# Tuning a nanobody against a helical surface of an ABM domain protein

How does a nanobody hold a surface that mixes oily and polar chemistry? The site on this target, an ABM domain-containing protein from unclassified Nitrospirota, is largely helical, with a loop alongside. Its hydrophobic side chains invite burial, but any polar group covered with them gives up water and needs a new partner.

Target sequence: MFAGFQTFECKQGKKFEMVMLWNSAILPELAKQSGCKGGLLLVDPESNKCMGIELWDDDVAASSFDTNGSFQKLAAKLTPVVTAPPERRQLQVMAQNVTQGT

Starting nanobody: EVQLVESGGGVVQPGGSLRLSCAASGSISSSNLLAWYRQAPGKQRELVALIVLLNGPASADSVKGRFTISRVNAKDTVYLQMNSLRPEDTALYYCYMLERRGRIYSKYWGQGTLVTVSS

This is the structural model for those sequences.
């Protein structure tokens, strides 16, 4: 299992819009991506710092999300609410205990 | 399909309070997101308050400390408690629910309830 790990800062006063965009636009589009296992938005309650996580079956699925332009398309939807484009890194998942719904 | 019906809107003086209700025709306990939006005449729809998953409520800066979203899962109902109302809070208020079933996301909107704040 591989993860895309995104870091970005939310514009002042835009945390609500960030959360709404992730839930209503980003997560539904991630669910359509081949090999996507899920996604998380993490928001620091004490700052404007945010982290996005997308989970993938393998390194090919995780890499294809970037190289096929899908990440850039989704990240562009966040332009009104971020101070700069999200920075994305691909990482290997080496431990987890997240319960998946069926 | 879930239907959302808002109620509790009306006319109130500045400084007053109202509680909006949003009755859902289906379960809200598994919703990914519950929210209230508002739309003032001539303006775009604005997010006011939300609950994500099992998290506590959060409100927009413009209404922070004055408006609080809540949910009662046993009644399949979402509430918006509005205190210290101001003329700029005059708008049509909409309930919103985002539901996830596996990989499918469904978005539900109510028809709205009108709140008028005037002296």
């Amino acid at each position: 299992m591989f993860a895309g790990f995104q870091t970005f800062e939310c514009k002042q006063g835009k945390k609500f819009e960030m959360v709404m965009l992730w839930n209503s636009a980003i997560l539904p589009e991630l669910a359509k991506q081949s090999g996507c296992k899920g996604g998380l938005l993490l928001v620091d309650p004490e700052s404007n710092k945010c982290m996005g996580i997308e989970l993938w079956d393998d390194d090919v699925a995780a890499s294809s999300f970037d190289t096929n332009g899908s990440f850039q398309k989704l990240a562009a939807k966040l332009t009104p609410v971020v101070t700069a484009p999200p920075e994305r890194r691909q990482l290997q998942v080496m431990a987890q205990n997240v319960t998946q719904g069926t | 399909e879930v239907q959302l019906v808002e109620s509790g809107g009306g006319v109130v003086q500045p400084g007053g309070s109202l509680r909006l209700s949003c009755a859902a025709s289906g379960s809200i306990s598994s919703s990914n997101l519950l929210a209230w939006y508002r739309q003032a005449p001539g303006k775009q729809r604005e997010l006011v308050a939300l609950i994500v998953l099992l998290n506590g409520p959060a409100s927009a800066d413009s209404v922070k400390g004055r408006f609080t979203i809540s949910r009662v899962n046993a009644k399949d109902t979402v509430y918006l408690q509005m205190n210290s109302l101001r003329p700029e809070d005059t708008a049509l208020y909409y309930c919103y629910m985002l539901e996830r079933r596996g990989r499918i996301y469904s978005k539900y909107w109510g028809q709205g309830t009108l709140v008028t704040v005037s002296s």

All structures and outcomes here come from a prediction model rather than measurement, so real binding may differ. Nanobody numbering is sequential, not Kabat or IMGT.

At the start, the nanobody's Leu33, Tyr37, Leu47, Leu50, Ala58, Ala60 and Tyr96 cover the target's Phe16 and Met20, while its CDR3 runs from the target's Asn23 to the loop. Mutations are always in the nanobody, and each variant is compared with the parent sequence, the best design so far.

## Arg103Met

Q: What happens when this CDR3 arginine becomes methionine?

A: Predicted affinity holds steady, and the parent sequence stays. Arg103 hydrogen-bonds to the backbone of the target's Ala31, Gln33 and Cys36. Methionine instead lies against Ala31, Cys36, Lys37 and Gly38, so packing may compensate for the lost bonds.

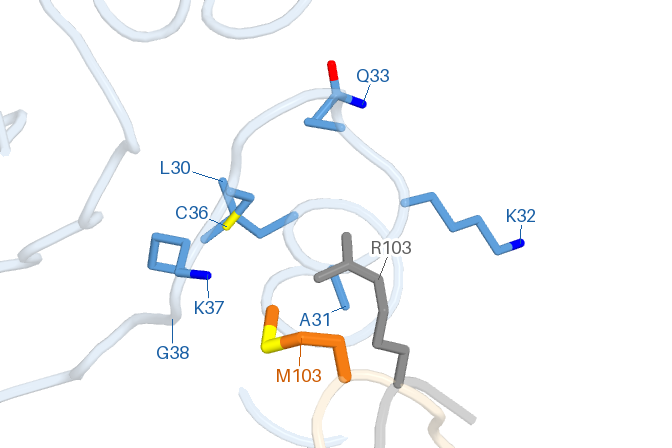
Arg103Met near the target's Ala31, Gln33 and Cys36, with the old side chain gray, the new one orange and target residues blue. Throughout, dashed lines are the polar contacts of just the one model drawn; the text follows the consensus of the predictions, so the two can differ.

## Arg103Asn

Q: How does a short amide fare at the same position?

A: The variant scores level with the parent sequence and is not kept. Asparagine only grazes the target's Ala31. With nothing replacing them, arginine's hydrogen bonds appear dispensable here.

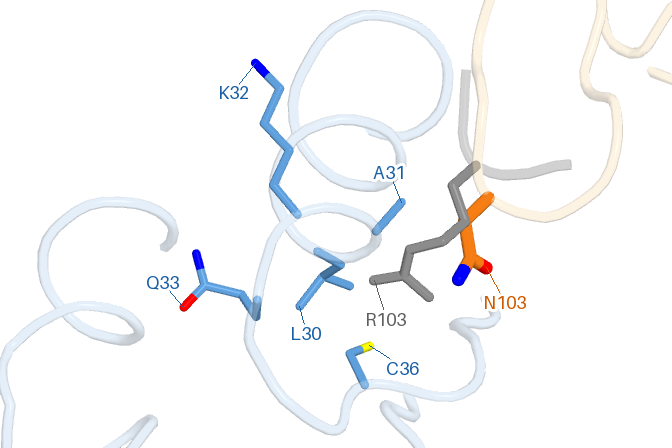
Arg103Asn beside the target's Ala31, Gln33 and Cys36.

## Asn32Gln + Leu98Lys + Tyr105Arg

Q: What follows from a longer amide in CDR1 and two positive charges in CDR3?

A: Predicted affinity falls, and the variant is dropped. In the parent sequence, Asn32 brushes the target's Asn23, Leu98 rests on it, and Tyr105 covers Leu27, Pro28 and Ala31. Charges may suit that packing poorly, but the model cannot place this variant reliably, and no mutation is isolated.

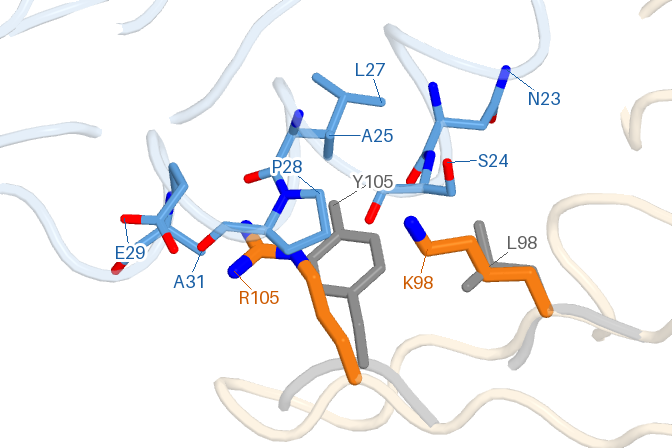
Tyr105Arg and Leu98Lys laid onto the earlier design's pose, near the target's Asn23, Leu27, Pro28 and Ala31.

## Leu33Phe + Ser59Arg + Tyr105Trp

Q: What does a larger side chain in each CDR do?

A: The result is a predicted loss, so the parent sequence stands. Leu33 had fitted against the target's Met20 and Asn23, Ser59 had skimmed Phe16, and Tyr105 had covered the patch around Pro28. Crowding is plausible, though the uncertain binding geometry leaves the cause open.

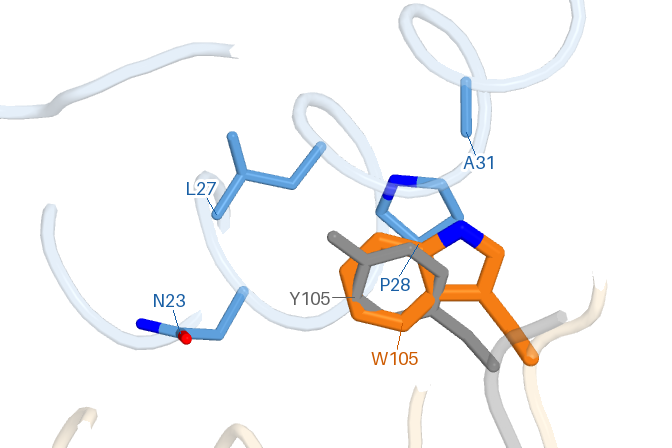
Tyr105Trp with the target's Asn23, Leu27, Pro28 and Ala31.

## Val52Thr

Q: Does swapping a methyl for a hydroxyl in CDR2 matter?

A: Predicted affinity rises, and Thr52 joins the parent sequence. Valine lightly touches the target's Val19 and Asn23, and threonine only Asn23. The contacts do not explain the gain, although a small polar group may suit this partly polar edge.

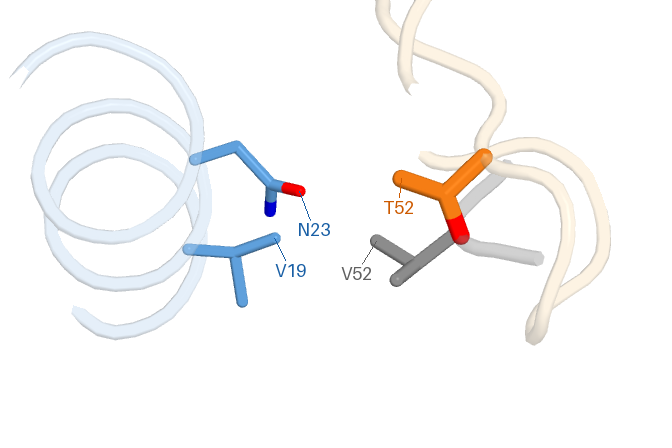
Val52Thr beside the target's Val19 and Asn23.

## Arg103Leu + Tyr105Gly

Q: What if CDR3 trades a charge for leucine and a ring for glycine?

A: The variant scores far below the parent sequence and is discarded. The new side chains can supply neither arginine's bonds to the target backbone nor tyrosine's cover of Leu27, Pro28 and Ala31, and no dependable pose emerges. Earlier tolerance at position 103 casts suspicion on Tyr105Gly, without proving it responsible.

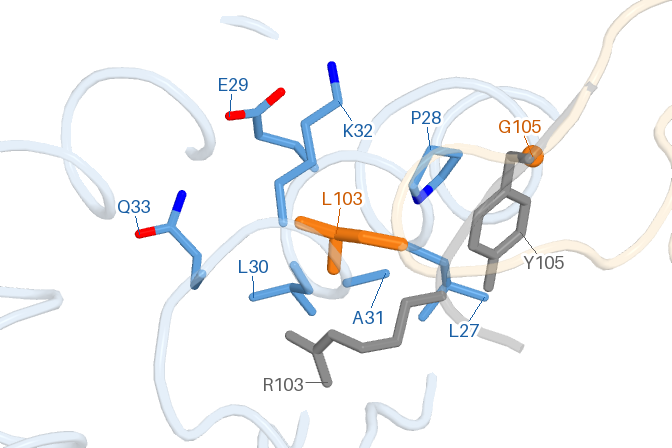
Arg103Leu and Tyr105Gly laid onto the earlier design's pose, near the target's Leu27, Pro28, Ala31 and Gln33.

## Thr52Ile

Q: How does position 52 respond to isoleucine?

A: Predicted affinity decreases sharply, so Thr52 stays. Threonine barely meets the target's Asn23, yet its replacement leaves the model unsure of the complex. Since valine is accommodated and threonine preferred, this position may have little room for a larger hydrophobic group.

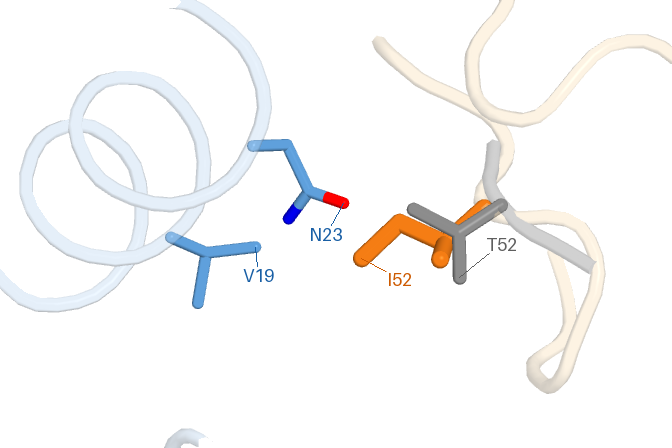
Thr52Ile beside the target's Val19 and Asn23.

## Ala58Met

Q: What comes of lengthening this CDR2 side chain?

A: The mutation is predicted to boost binding and is carried forward. Alanine reaches only the target's Phe16, whereas methionine also contacts Val19, one helical turn along. Its flexible chain probably buries more of this hydrophobic face.

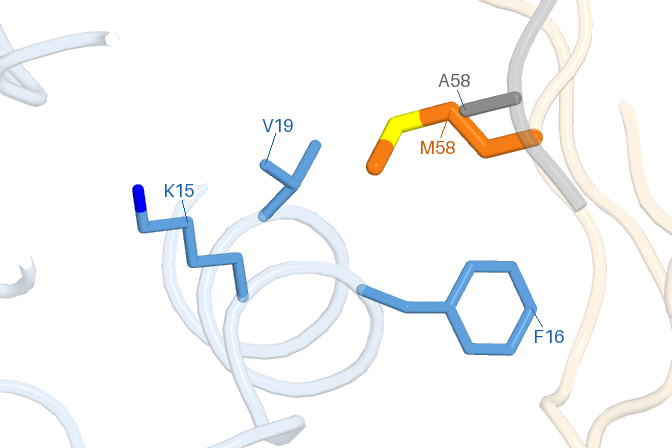
Ala58Met with the target's Lys15, Phe16 and Val19.

## Tyr105Gly

Q: What does glycine at position 105 do on its own?

A: It brings a large predicted loss and is rejected. Packing on the target's Leu27, Pro28 and Ala31 disappears, as does the hydrogen bond from the nanobody's Arg103 to the Cys36 backbone. The ring likely both covers this patch and steadies CDR3.

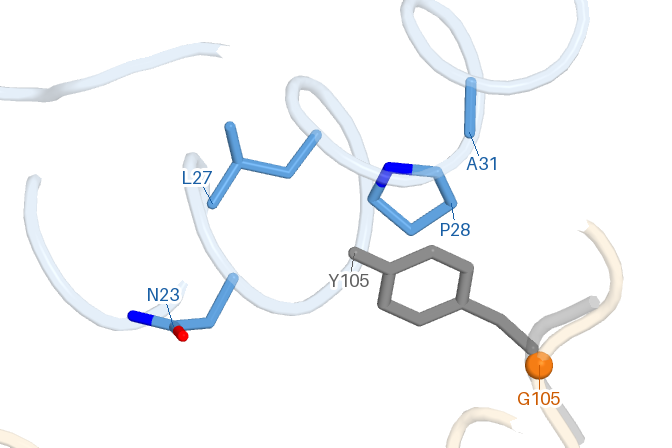
Tyr105Gly near the target's Asn23, Leu27, Pro28 and Ala31.

## Asn32Gln + Leu53Asn

Q: How do a longer amide in CDR1 and a new one in CDR2 combine?

A: Predicted affinity increases, and both enter the parent sequence. Where Asn32 only brushes the target's Asn23, Gln32 hydrogen-bonds to it, presumably thanks to its extra methylene. Position 53 has no lasting target contact either way, but its contribution cannot be separated.

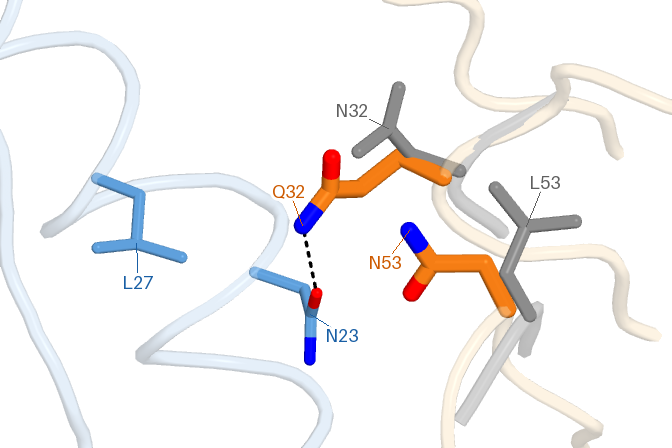
Asn32Gln and Leu53Asn, with the target's Asn23 and Leu27.

## Tyr105Thr

Q: What happens with a smaller hydroxyl-bearing residue at position 105?

A: Predicted affinity falls, and tyrosine stays. Threonine retains the target's Pro28 but misses Leu27 and Ala31. The nanobody's Leu98 gains contact with Ser24, while Arg103 loses its bond to the Gln33 backbone. The breadth of the ring seems to matter.

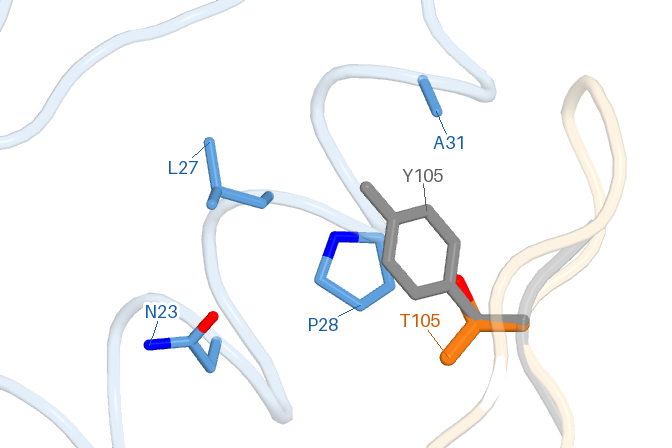
Tyr105Thr near the target's Leu27, Pro28 and Ala31.

## Ser31Ala + Gln32Asn + Leu98Ile

Q: What is the net effect of trimming CDR1 and moving a branch point in CDR3?

A: Predicted affinity is essentially unchanged, and none is kept. Asn32 forfeits the hydrogen bond to the target's Asn23. Ile98 keeps Asn23 and adds Ser24, which the nanobody's Lys107 now also leans on. Position 31 remains out of steady contact. Gains and losses may cancel.

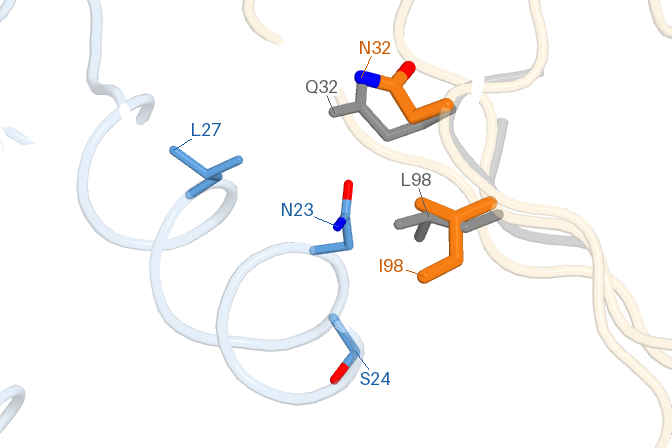
Leu98Ile and Gln32Asn with the target's Asn23, Ser24 and Leu27.

## Ser30Asn

Q: Does exchanging one polar CDR1 residue for another register?

A: The variant scores about even with the parent sequence, which stays. Neither side chain consistently touches the target, which probably explains the indifference.

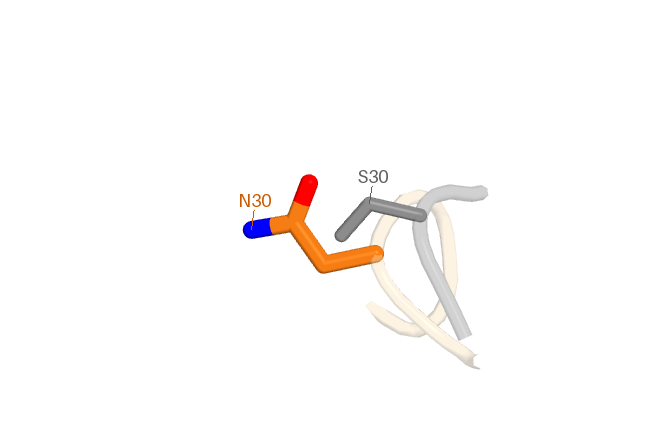
Ser30Asn, with no target residue close enough to be drawn.

## Gly56Ile + Leu98Ile + Ser106Asn

Q: What do two isoleucines and an asparagine across CDR2 and CDR3 bring?

A: This is a predicted gain, and all three are adopted. Ile98 again spans the target's Asn23 and Ser24, this time with Gln32 present. The nanobody's Gln32, Met58 and Lys107 add packing on the target's Asn23, Lys15 and Ser24, respectively. Positions 56 and 106 make no steady contact but could shape their loops, so the credit cannot be divided.

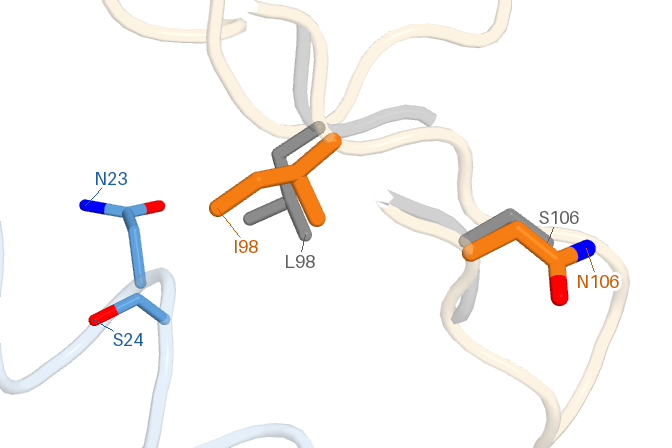
Leu98Ile and Ser106Asn with the target's Asn23 and Ser24.

## Ile98Thr

Q: How does a smaller, polar branched residue behave at position 98?

A: It is predicted to diminish binding greatly, so Ile98 stays. Threonine loses hold of the target's Asn23 and Ser24. The nanobody's Gln32 also stops packing on Asn23, and Lys107 loses both its packing and its backbone hydrogen bond at Ser24. Hydrophobic bulk here apparently supports the surrounding contacts.

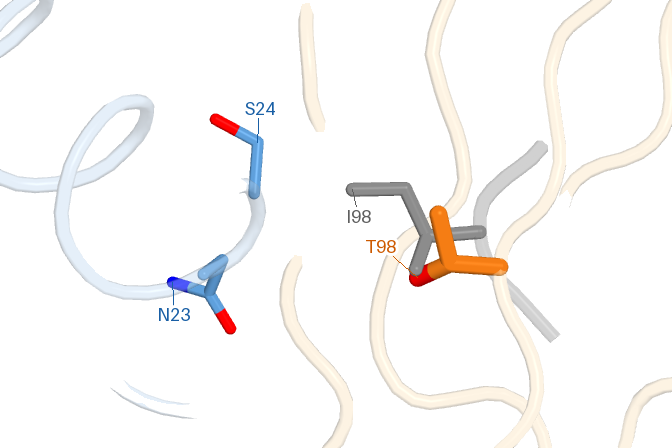
Ile98Thr beside the target's Asn23 and Ser24.

## Ala35Met + Ser59Met + Arg103Asp

Q: What results from two methionines and a charge reversal?

A: Predicted affinity drops steeply, and the parent sequence is retained. Met35 and Met59, like their predecessors, only skim the target's Met20 and Phe16, respectively. Asp103 loses the backbone bonds to Ala31 and Cys36, and packing also disappears between the nanobody's Tyr37, Ile98 and Lys107 and the target's Met20, Asn23 and Ser24. Since Asn103 was tolerated, negative charge or methionine bulk is a likelier cause than the missing bonds.

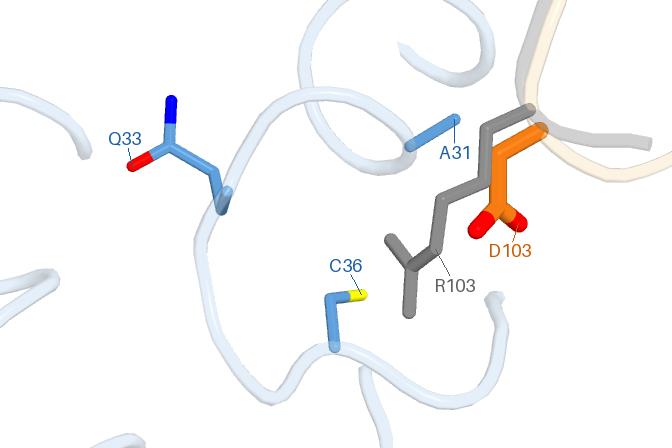
Arg103Asp near the target's Ala31, Gln33 and Cys36.

## What this target wants from a binder

The best design carries Asn32Gln + Val52Thr + Leu53Asn + Gly56Ile + Ala58Met + Leu98Ile + Ser106Asn. Its predicted affinity is far above that of the start, and its interface is confidently modelled.

Final nanobody: EVQLVESGGGVVQPGGSLRLSCAASGSISSSQLLAWYRQAPGKQRELVALITNLNIPMSADSVKGRFTISRVNAKDTVYLQMNSLRPEDTALYYCYMIERRGRIYNKYWGQGTLVTVSS

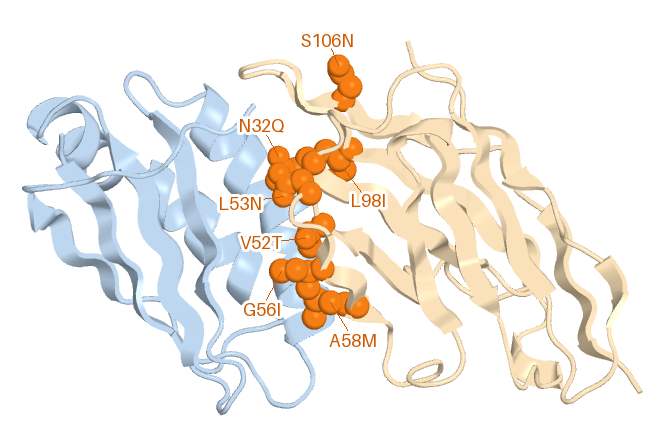
The final complex, with the target pale blue, the nanobody pale orange and side chains that differ from the start as orange spheres.

The predictions favor hydrophobic cover for the target's Phe16, Val19 and Met20, supplied by the nanobody's Leu33, Tyr37, Leu47, Leu50 and Ala60, with a long, flexible Met58 extending it. At the target's Asn23 and Ser24, they favor a branched hydrophobic residue at nanobody position 98, flanked by hydrogen bonds from Gln32 and Lys107. The target's Leu27, Pro28 and Ala31 are best served by the broad ring of Tyr105, and nanobody position 52 by a small, polar threonine.

The nanobody's Arg103 bonds to the target backbone, but methionine or asparagine did about as well in the starting design. The predictions argue against shrinking Tyr105 and against threonine at 98 or isoleucine at 52. New charges at 98, 103 or 105 and extra bulk at 33, 35, 59 or 105 also call for caution, although these were tried only in combination.